Substitutions in a minibinder against Pelomicrobium CheW

A lone histidine marks this site on the chemotaxis protein CheW from Pelomicrobium, sitting on a loop near a largely nonpolar patch of strands. The structures and outcomes below were computed rather than measured, so every verdict is a prediction.

Target: METGLGSLKEYQEHLLARIRDSAANGAATSYLGMVVAEERWAVRLTDVSEVIPVPTLHTVPLTQSWFLGITNIRGSLYAVADIAALIGRGHAPLNADTRLVLIHPRFRVNAGFIITRTLGLRNIPLPSQPPEKEEVSWITAEYHEPDGKVWKELDIRRLVSDPRFLDIASPRLTAAG

Starting 63-residue binder: MSEEMEKLRKIFEKHPEMLKFLEEYIFRGRVPIEELSEYYDEDDVEIFKEFIKKVFEDEKKKR

Co-folded model of the target and the binder:
Amino acid sequence: METGLGSLKEYQEHLLARIRDSAANGAATSYLGMVVAEERWAVRLTDVSEVIPVPTLHTVPLTQSWFLGITNIRGSLYAVADIAALIGRGHAPLNADTRLVLIHPRFRVNAGFIITRTLGLRNIPLPSQPPEKEEVSWITAEYHEPDGKVWKELDIRRLVSDPRFLDIASPRLTAAG
Amino acid sequence: MSEEMEKLRKIFEKHPEMLKFLEEYIFRGRVPIEELSEYYDEDDVEIFKEFIKKVFEDEKKKR
Repeated sequence: METGLGSLKEYQEHLLARIRDSAANGAATSYLGMVVAEERWAVRLTDVSEVIPVPTLHTVPLTQSWFLGITNIRGSLYAVADIAALIGRGHAPLNADTRLVLIHPRFRVNAGFIITRTLGLRNIPLPSQPPEKEEVSWITAEYHEPDGKVWKELDIRRLVSDPRFLDIASPRLTAAG
Repeated sequence: MSEEMEKLRKIFEKHPEMLKFLEEYIFRGRVPIEELSEYYDEDDVEIFKEFIKKVFEDEKKKR
């Protein structure tokens, strides 16, 4: 039994129980709710593989400020991004609520991003509408609840295809070349 | 700590394409790190390898 994973196991068990609750309710979709840059974002649960506390990160010099570094998860290296910083909204806090969301292996990138906190599994009715203000191509939809809450849908396929996400080198380094 | 990062910084300044290799190695699981010695000075490659080894060793320390 892995000692350093006690709270990770509790978190994983909690998440799995919520997935079962969503399936038992016959929900049309299952999204992971997230806080990013003080906004509510949602990502399809089937597009992520894990939501874990932020592990030890190893910084890499001469990289973009949103690129927090790399980490080793079960023998594989992962790139870790601060997605709020990537969109120019400042860095997410690094505290006990912060989570690392790992992108599902089907997308063939070993990467994840941190979020301010999880909001759990959400049943977000579809269809959604286009974003009122589109800053990036990978926020593909907004959903407006009757109570005024707004959710932004993060499209993982578009995220992993965006050159901004894939290019970690500092502009100073590349411009010098 | 800062000595190791400064060495790594210097090799990326000398060889910006090694940072690109790191991107491809991590993001896409490309060419094994051992093949770097075919293209770069062995001393510089060793600095890069020691950094990667440290990342893997931190994982082992959790056991």

At the start, binder helix 1 lay against target P61, helix 2 reached from L77 and A79 to I168, and helix 4 ran past the histidine, H58. All substitutions were in the binder, each made on the running best.

Round 1. The modeled complex suggested that E13D with F51I greatly loosened binding. No reliable pose emerged, and the starting design stayed. Binder E13 had only grazed the target, whereas F51, on helix 4, had rested on target H58, V60 and I70. Losing that ring was the likelier cause, though the pair was not separated.

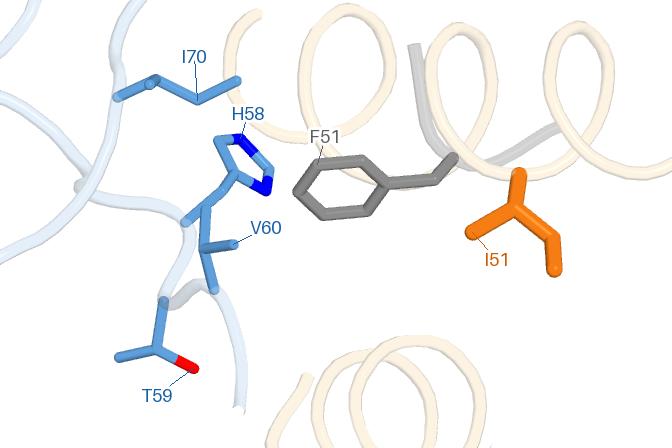
F51I, overlaid on the earlier pose, near target H58, V60 and I70, with the old side chain gray, the new one orange and target residues blue. The close-ups each come from a single predicted structure, whose polar contacts are dashed; the text counts only contacts that most of the models share.

Round 2. Against the running best, E23D with I26E likely lost by a wide margin, leaving no trustworthy pose. On helix 2, E23 had sat near the like charge of target D167, and I26 against target I70, L77, Y78 and A79. Aspartate kept the former charge, while glutamate presumably put another into a nonpolar patch.

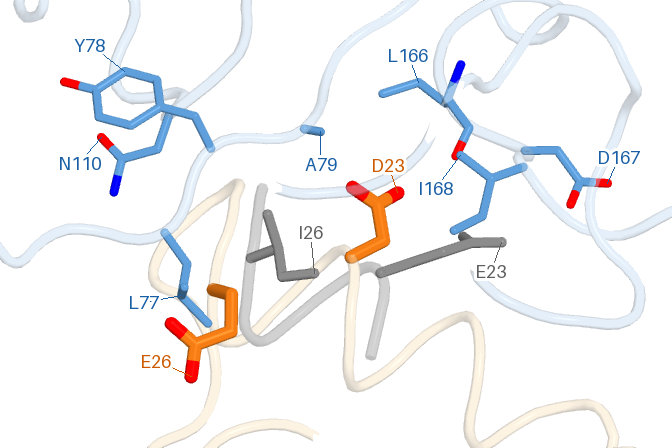
I26E and E23D near target L77, Y78, A79, D167 and I168.

Round 3. D58E made for an essentially unchanged binder in the prediction and was not kept. Both acids, on helix 4, touched and hydrogen-bonded to target H58, so the extra methylene apparently added nothing.

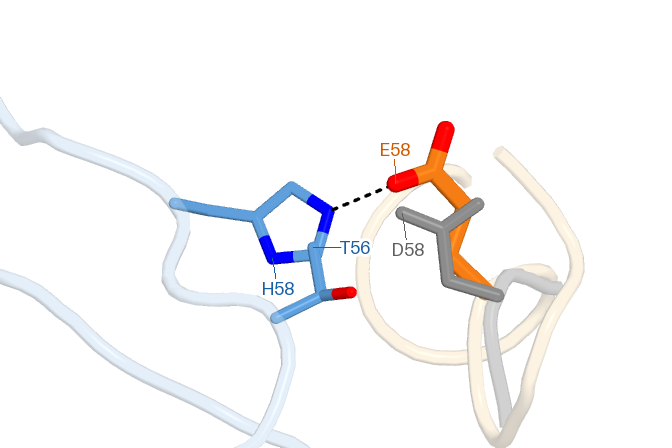
D58E beside target T56 and H58.

Round 4. Predicted binding after L19A with F56Y was reduced, and both were dropped. On helix 2, leucine had spanned target T63, A169 and L173, but alanine reached only A169. On helix 4, tyrosine still touched target N72 and L77 but lost the G75 contact and a backbone hydrogen bond to N72. Either loss could have mattered.

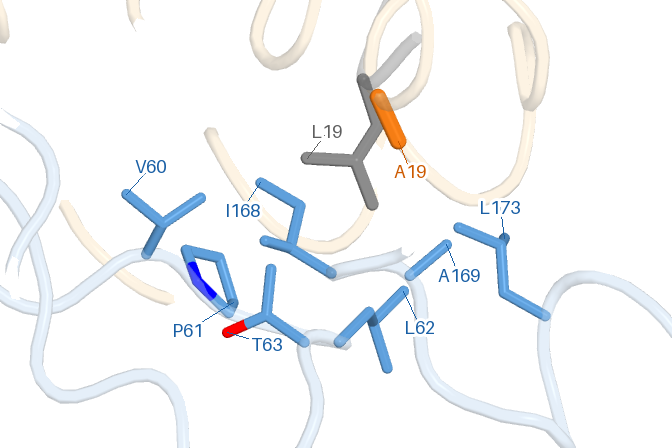
L19A near target T63, A169 and L173.

Round 5. With R28V and F51S in place, the target was predicted to be engaged far worse than by the running best, with no dependable pose. Binder R28 had merely brushed target R108 and L166. Small, polar serine probably could not replace the ring over target H58, V60 and I70, although R28V may have contributed.

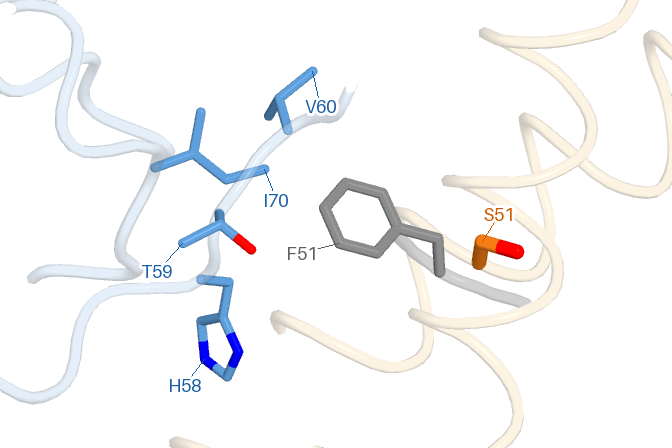
F51S near target H58, V60 and I70.

Round 6. The model suggested that M5Q with K62N tightened binding, and this became the running best. On helix 1, methionine had skimmed target T59 and P61, while glutamine's amide hydrogen-bonded to both the side chain and backbone of T59. Binder N62 lightly touched target T56, where lysine had held no steady contact. Binder E59 also gained hydrogen bonds to target N72 and G75, so the credit could not be assigned.

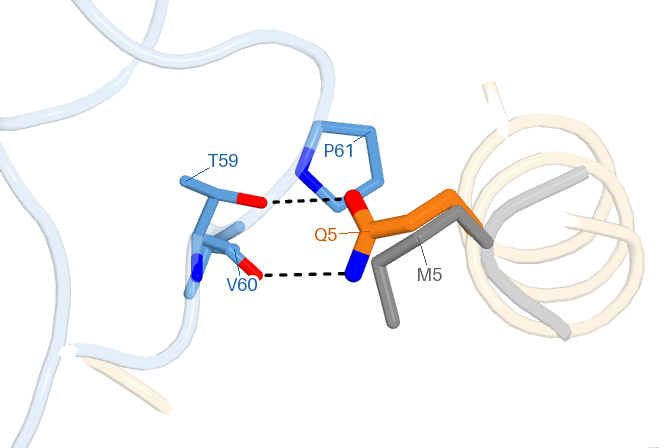
M5Q near target T59, V60 and P61.

Round 7. Against the running best, I26V likely won on binding and was carried forward. Isoleucine had by then been touching target I70, Y78 and A79; valine held those and added L77. Binder N62 also gained a hydrogen bond to target T56. Being one carbon smaller may have let this residue settle more snugly on the strands.

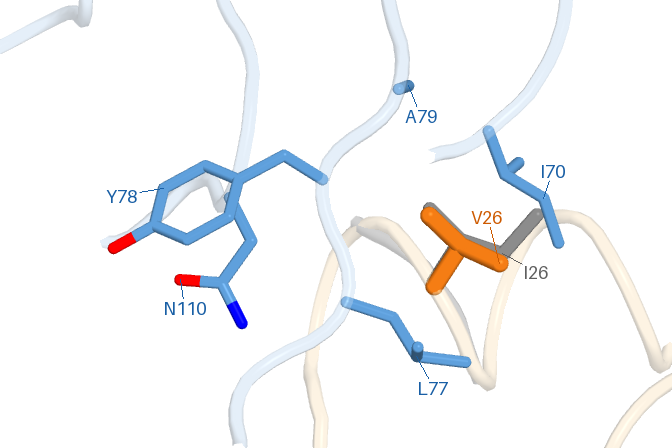
I26V against target I70, L77, Y78 and A79.

Round 8. P16F with F56N made for a much worse predicted binder, with no convincing pose. Binder P16, on helix 2, had rested on target L173, and F56 on target L77. Replacing proline with a bulky ring could have disturbed the helix or its fit, but its effect could not be separated from that of F56N.

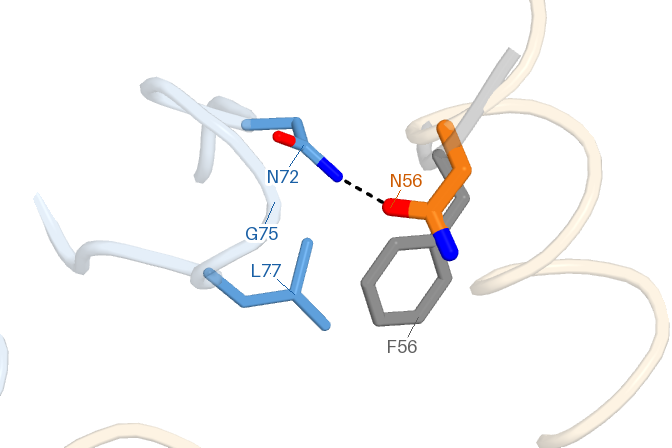
F56N near target N72, G75 and L77.

Round 9. Predicted binding after V26F was sharply reduced, so valine stayed. The ring kept valine's partners and added contact and a backbone hydrogen bond with target N110. However, binder F27 lost its own backbone bond to N110 and its contact with A79, and binder L22 left target V60. The extra bulk seemed to displace its neighbors.

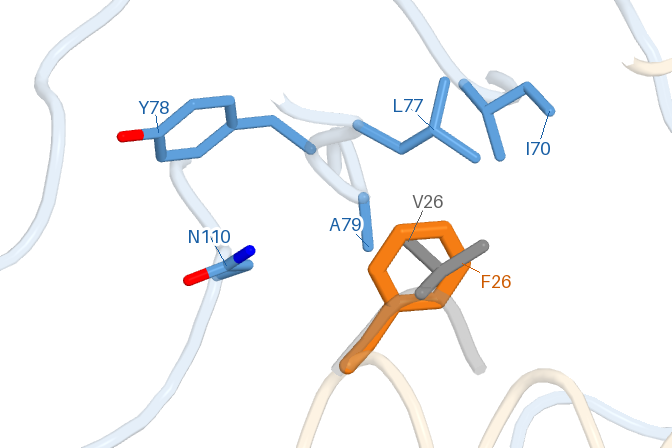
V26F among target I70, L77, Y78, A79 and N110.

Round 10. With E23Q and F56Y in place, the modeled target was engaged better than by the running best, and both were kept. Neutral glutamine removed the like charge beside target D167 and hydrogen-bonded to the backbone of L166 and I168. Tyrosine repeated phenylalanine's L77 contact and backbone bond to N72. Binder V26 and V55 gained backbone bonds to target N110 and N72, respectively. The contacts pointed toward glutamine, though it was never tried alone.

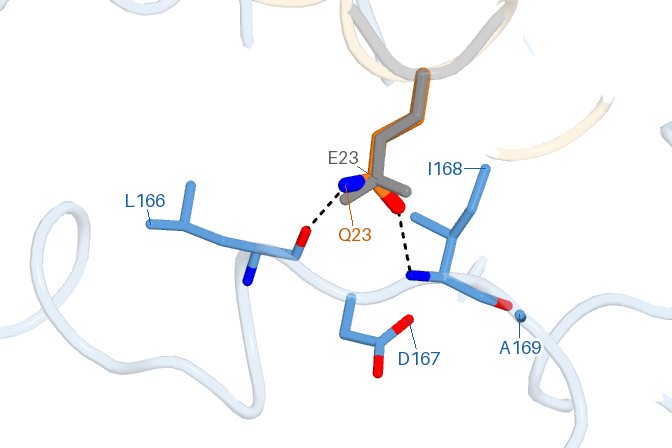
E23Q near target L166, D167 and I168.

Round 11. The modeled complex suggested that F27Y with D58G left binding about the same, and neither was kept. On helix 2, tyrosine gained a hydrogen bond to the backbone of target F165 but lost I168. Glycine gave up the hydrogen bond to target H58, which suggested that bond was dispensable.

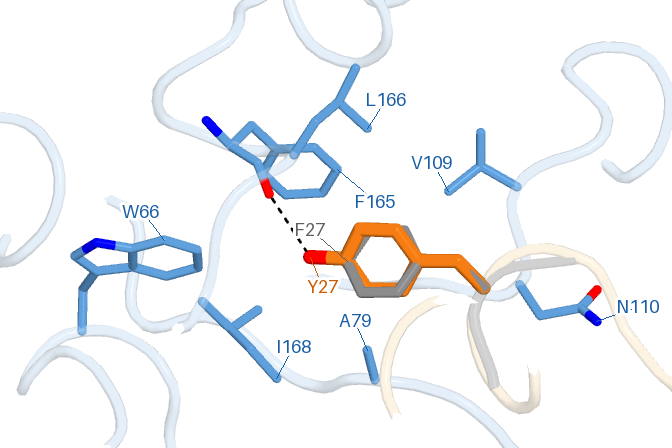
F27Y near target A79, V109, F165, L166 and I168.

Round 12. Against the running best, F12I with F51K likely lost heavily. On helix 1, isoleucine kept target P61 and added L62 and L173. Lysine hydrogen-bonded to the backbone of target T59 but abandoned H58 and V60. Losing the ring at 51 was again the suspect, though again with a second substitution present.

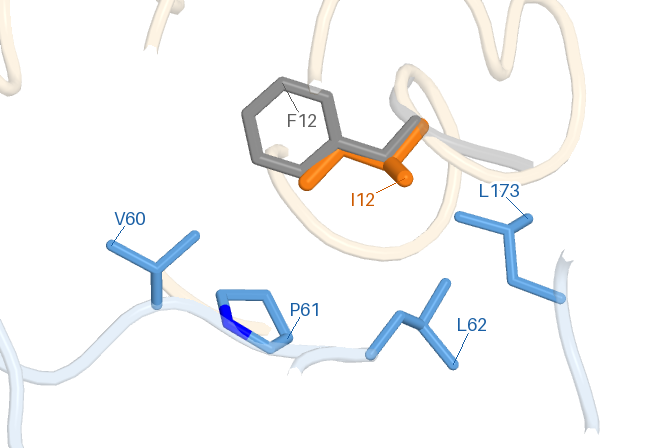
F12I near target P61, L62 and L173.

Round 13. E35A with Y56E made for a roughly unchanged binder in the model and was set aside. Position 35, on helix 3, had no lasting target contact either way. Glutamate at 56 preserved the L77 contact and the bond to target N72, which used the binder's backbone and evidently needed no ring.

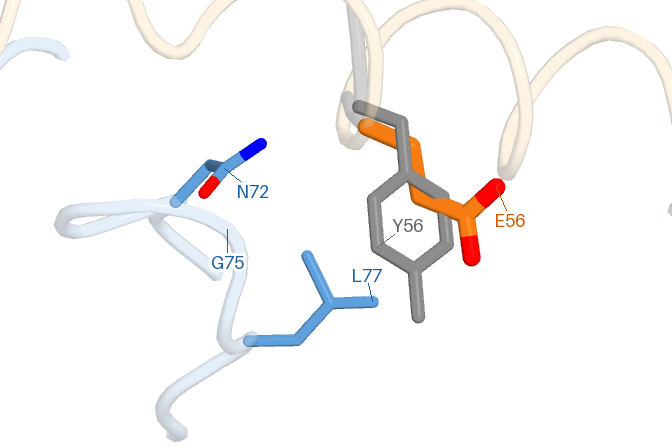
Y56E near target N72, G75 and L77.

Round 14. Predicted binding after F12Y with R28K was about unchanged, and the running best stood. Tyrosine only grazed target P61, where phenylalanine had rested, and lysine lost arginine's hydrogen bond to the backbone of target R108. The contacts did not explain why these losses were tolerated.

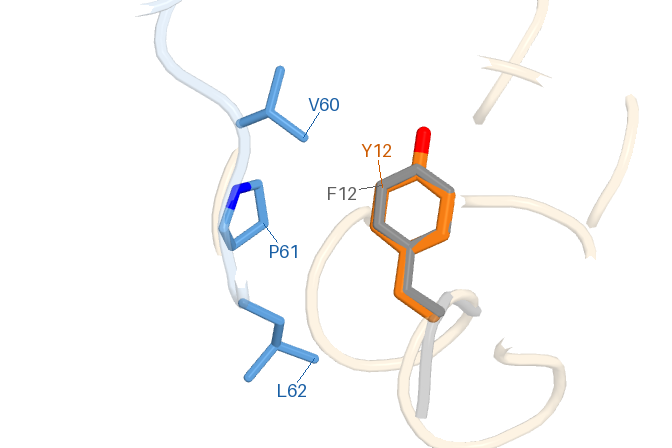
F12Y near target V60, P61 and L62.

Round 15. With E59G in place, the target was expected to be engaged about as well as before, so glutamate stayed. It had lain against target N72 and R74 from helix 4, while glycine scarcely reached N72. Those contacts apparently contributed little.

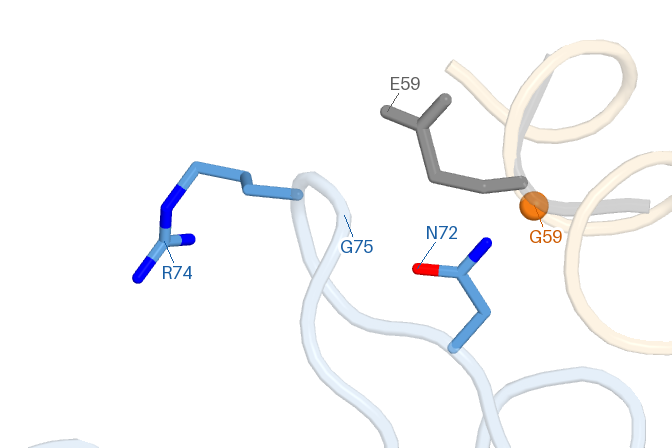
E59G near target N72, R74 and G75.

Round 16. The model suggested that F27Y alone did not appreciably change binding, and it was not kept. Either ring sat on target A79, V109 and L166, with the backbone bonded to N110. The hydroxyl's bond to the F165 backbone may simply have offset the lost I168 contact.

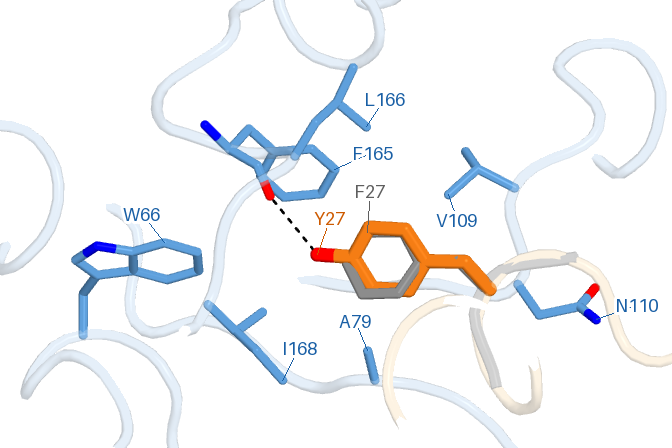
F27Y near target A79, N110, F165, L166 and I168.

Round 17. Against the running best, Y25D with V26L likely lost by a large margin. Aspartate gave up tyrosine's contact with target L77. Leucine held I70 and L77 but lost Y78, A79 and the backbone bond to N110. Both changes thinned helix 2's coverage of the strands, and either could have been responsible.

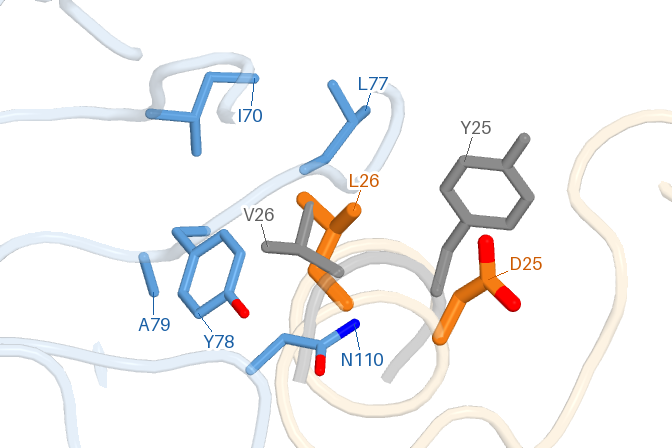
V26L and Y25D near target I70, L77, Y78, A79 and N110.

The best design overall came from round 10 and carried M5Q, E23Q, I26V, F56Y and K62N. Its interface was confidently modeled, and it was predicted to bind far better than the start.

Final binder: MSEEQEKLRKIFEKHPEMLKFLQEYVFRGRVPIEELSEYYDEDDVEIFKEFIKKVYEDEKKNR

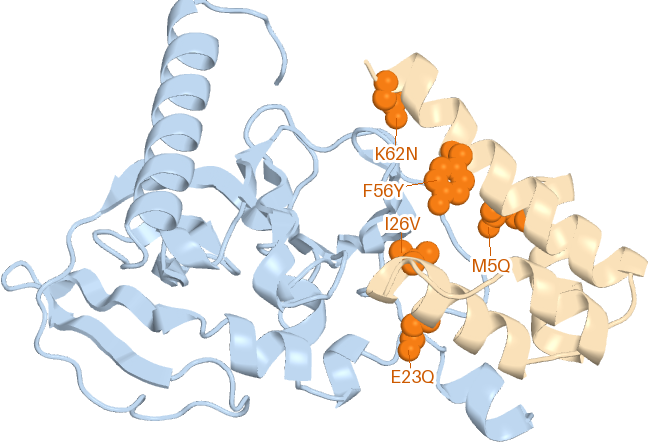
The final complex, with the target pale blue, the binder pale orange and side chains that differ from the start as orange spheres.

The predictions favored a nonpolar center with neutral hydrogen bonders around it. Binder position 26 did best with compact valine on target I70, L77, Y78 and A79, beside either phenylalanine or tyrosine at 27. They also favored keeping F51 over target H58 and V60 and, more tentatively, L19 and Y25, although those three were only replaced in pairs. At the edges, the preferred design had glutamine at 5 for target T59, glutamine at 23 for the backbone flanking D167, and asparagine at 62 for T56. Positions 58 and 59 were permissive, and 56 accepted glutamate. The things to avoid were bulk or charge at 26, loss of the ring at 51 and, probably, an acid facing target D167.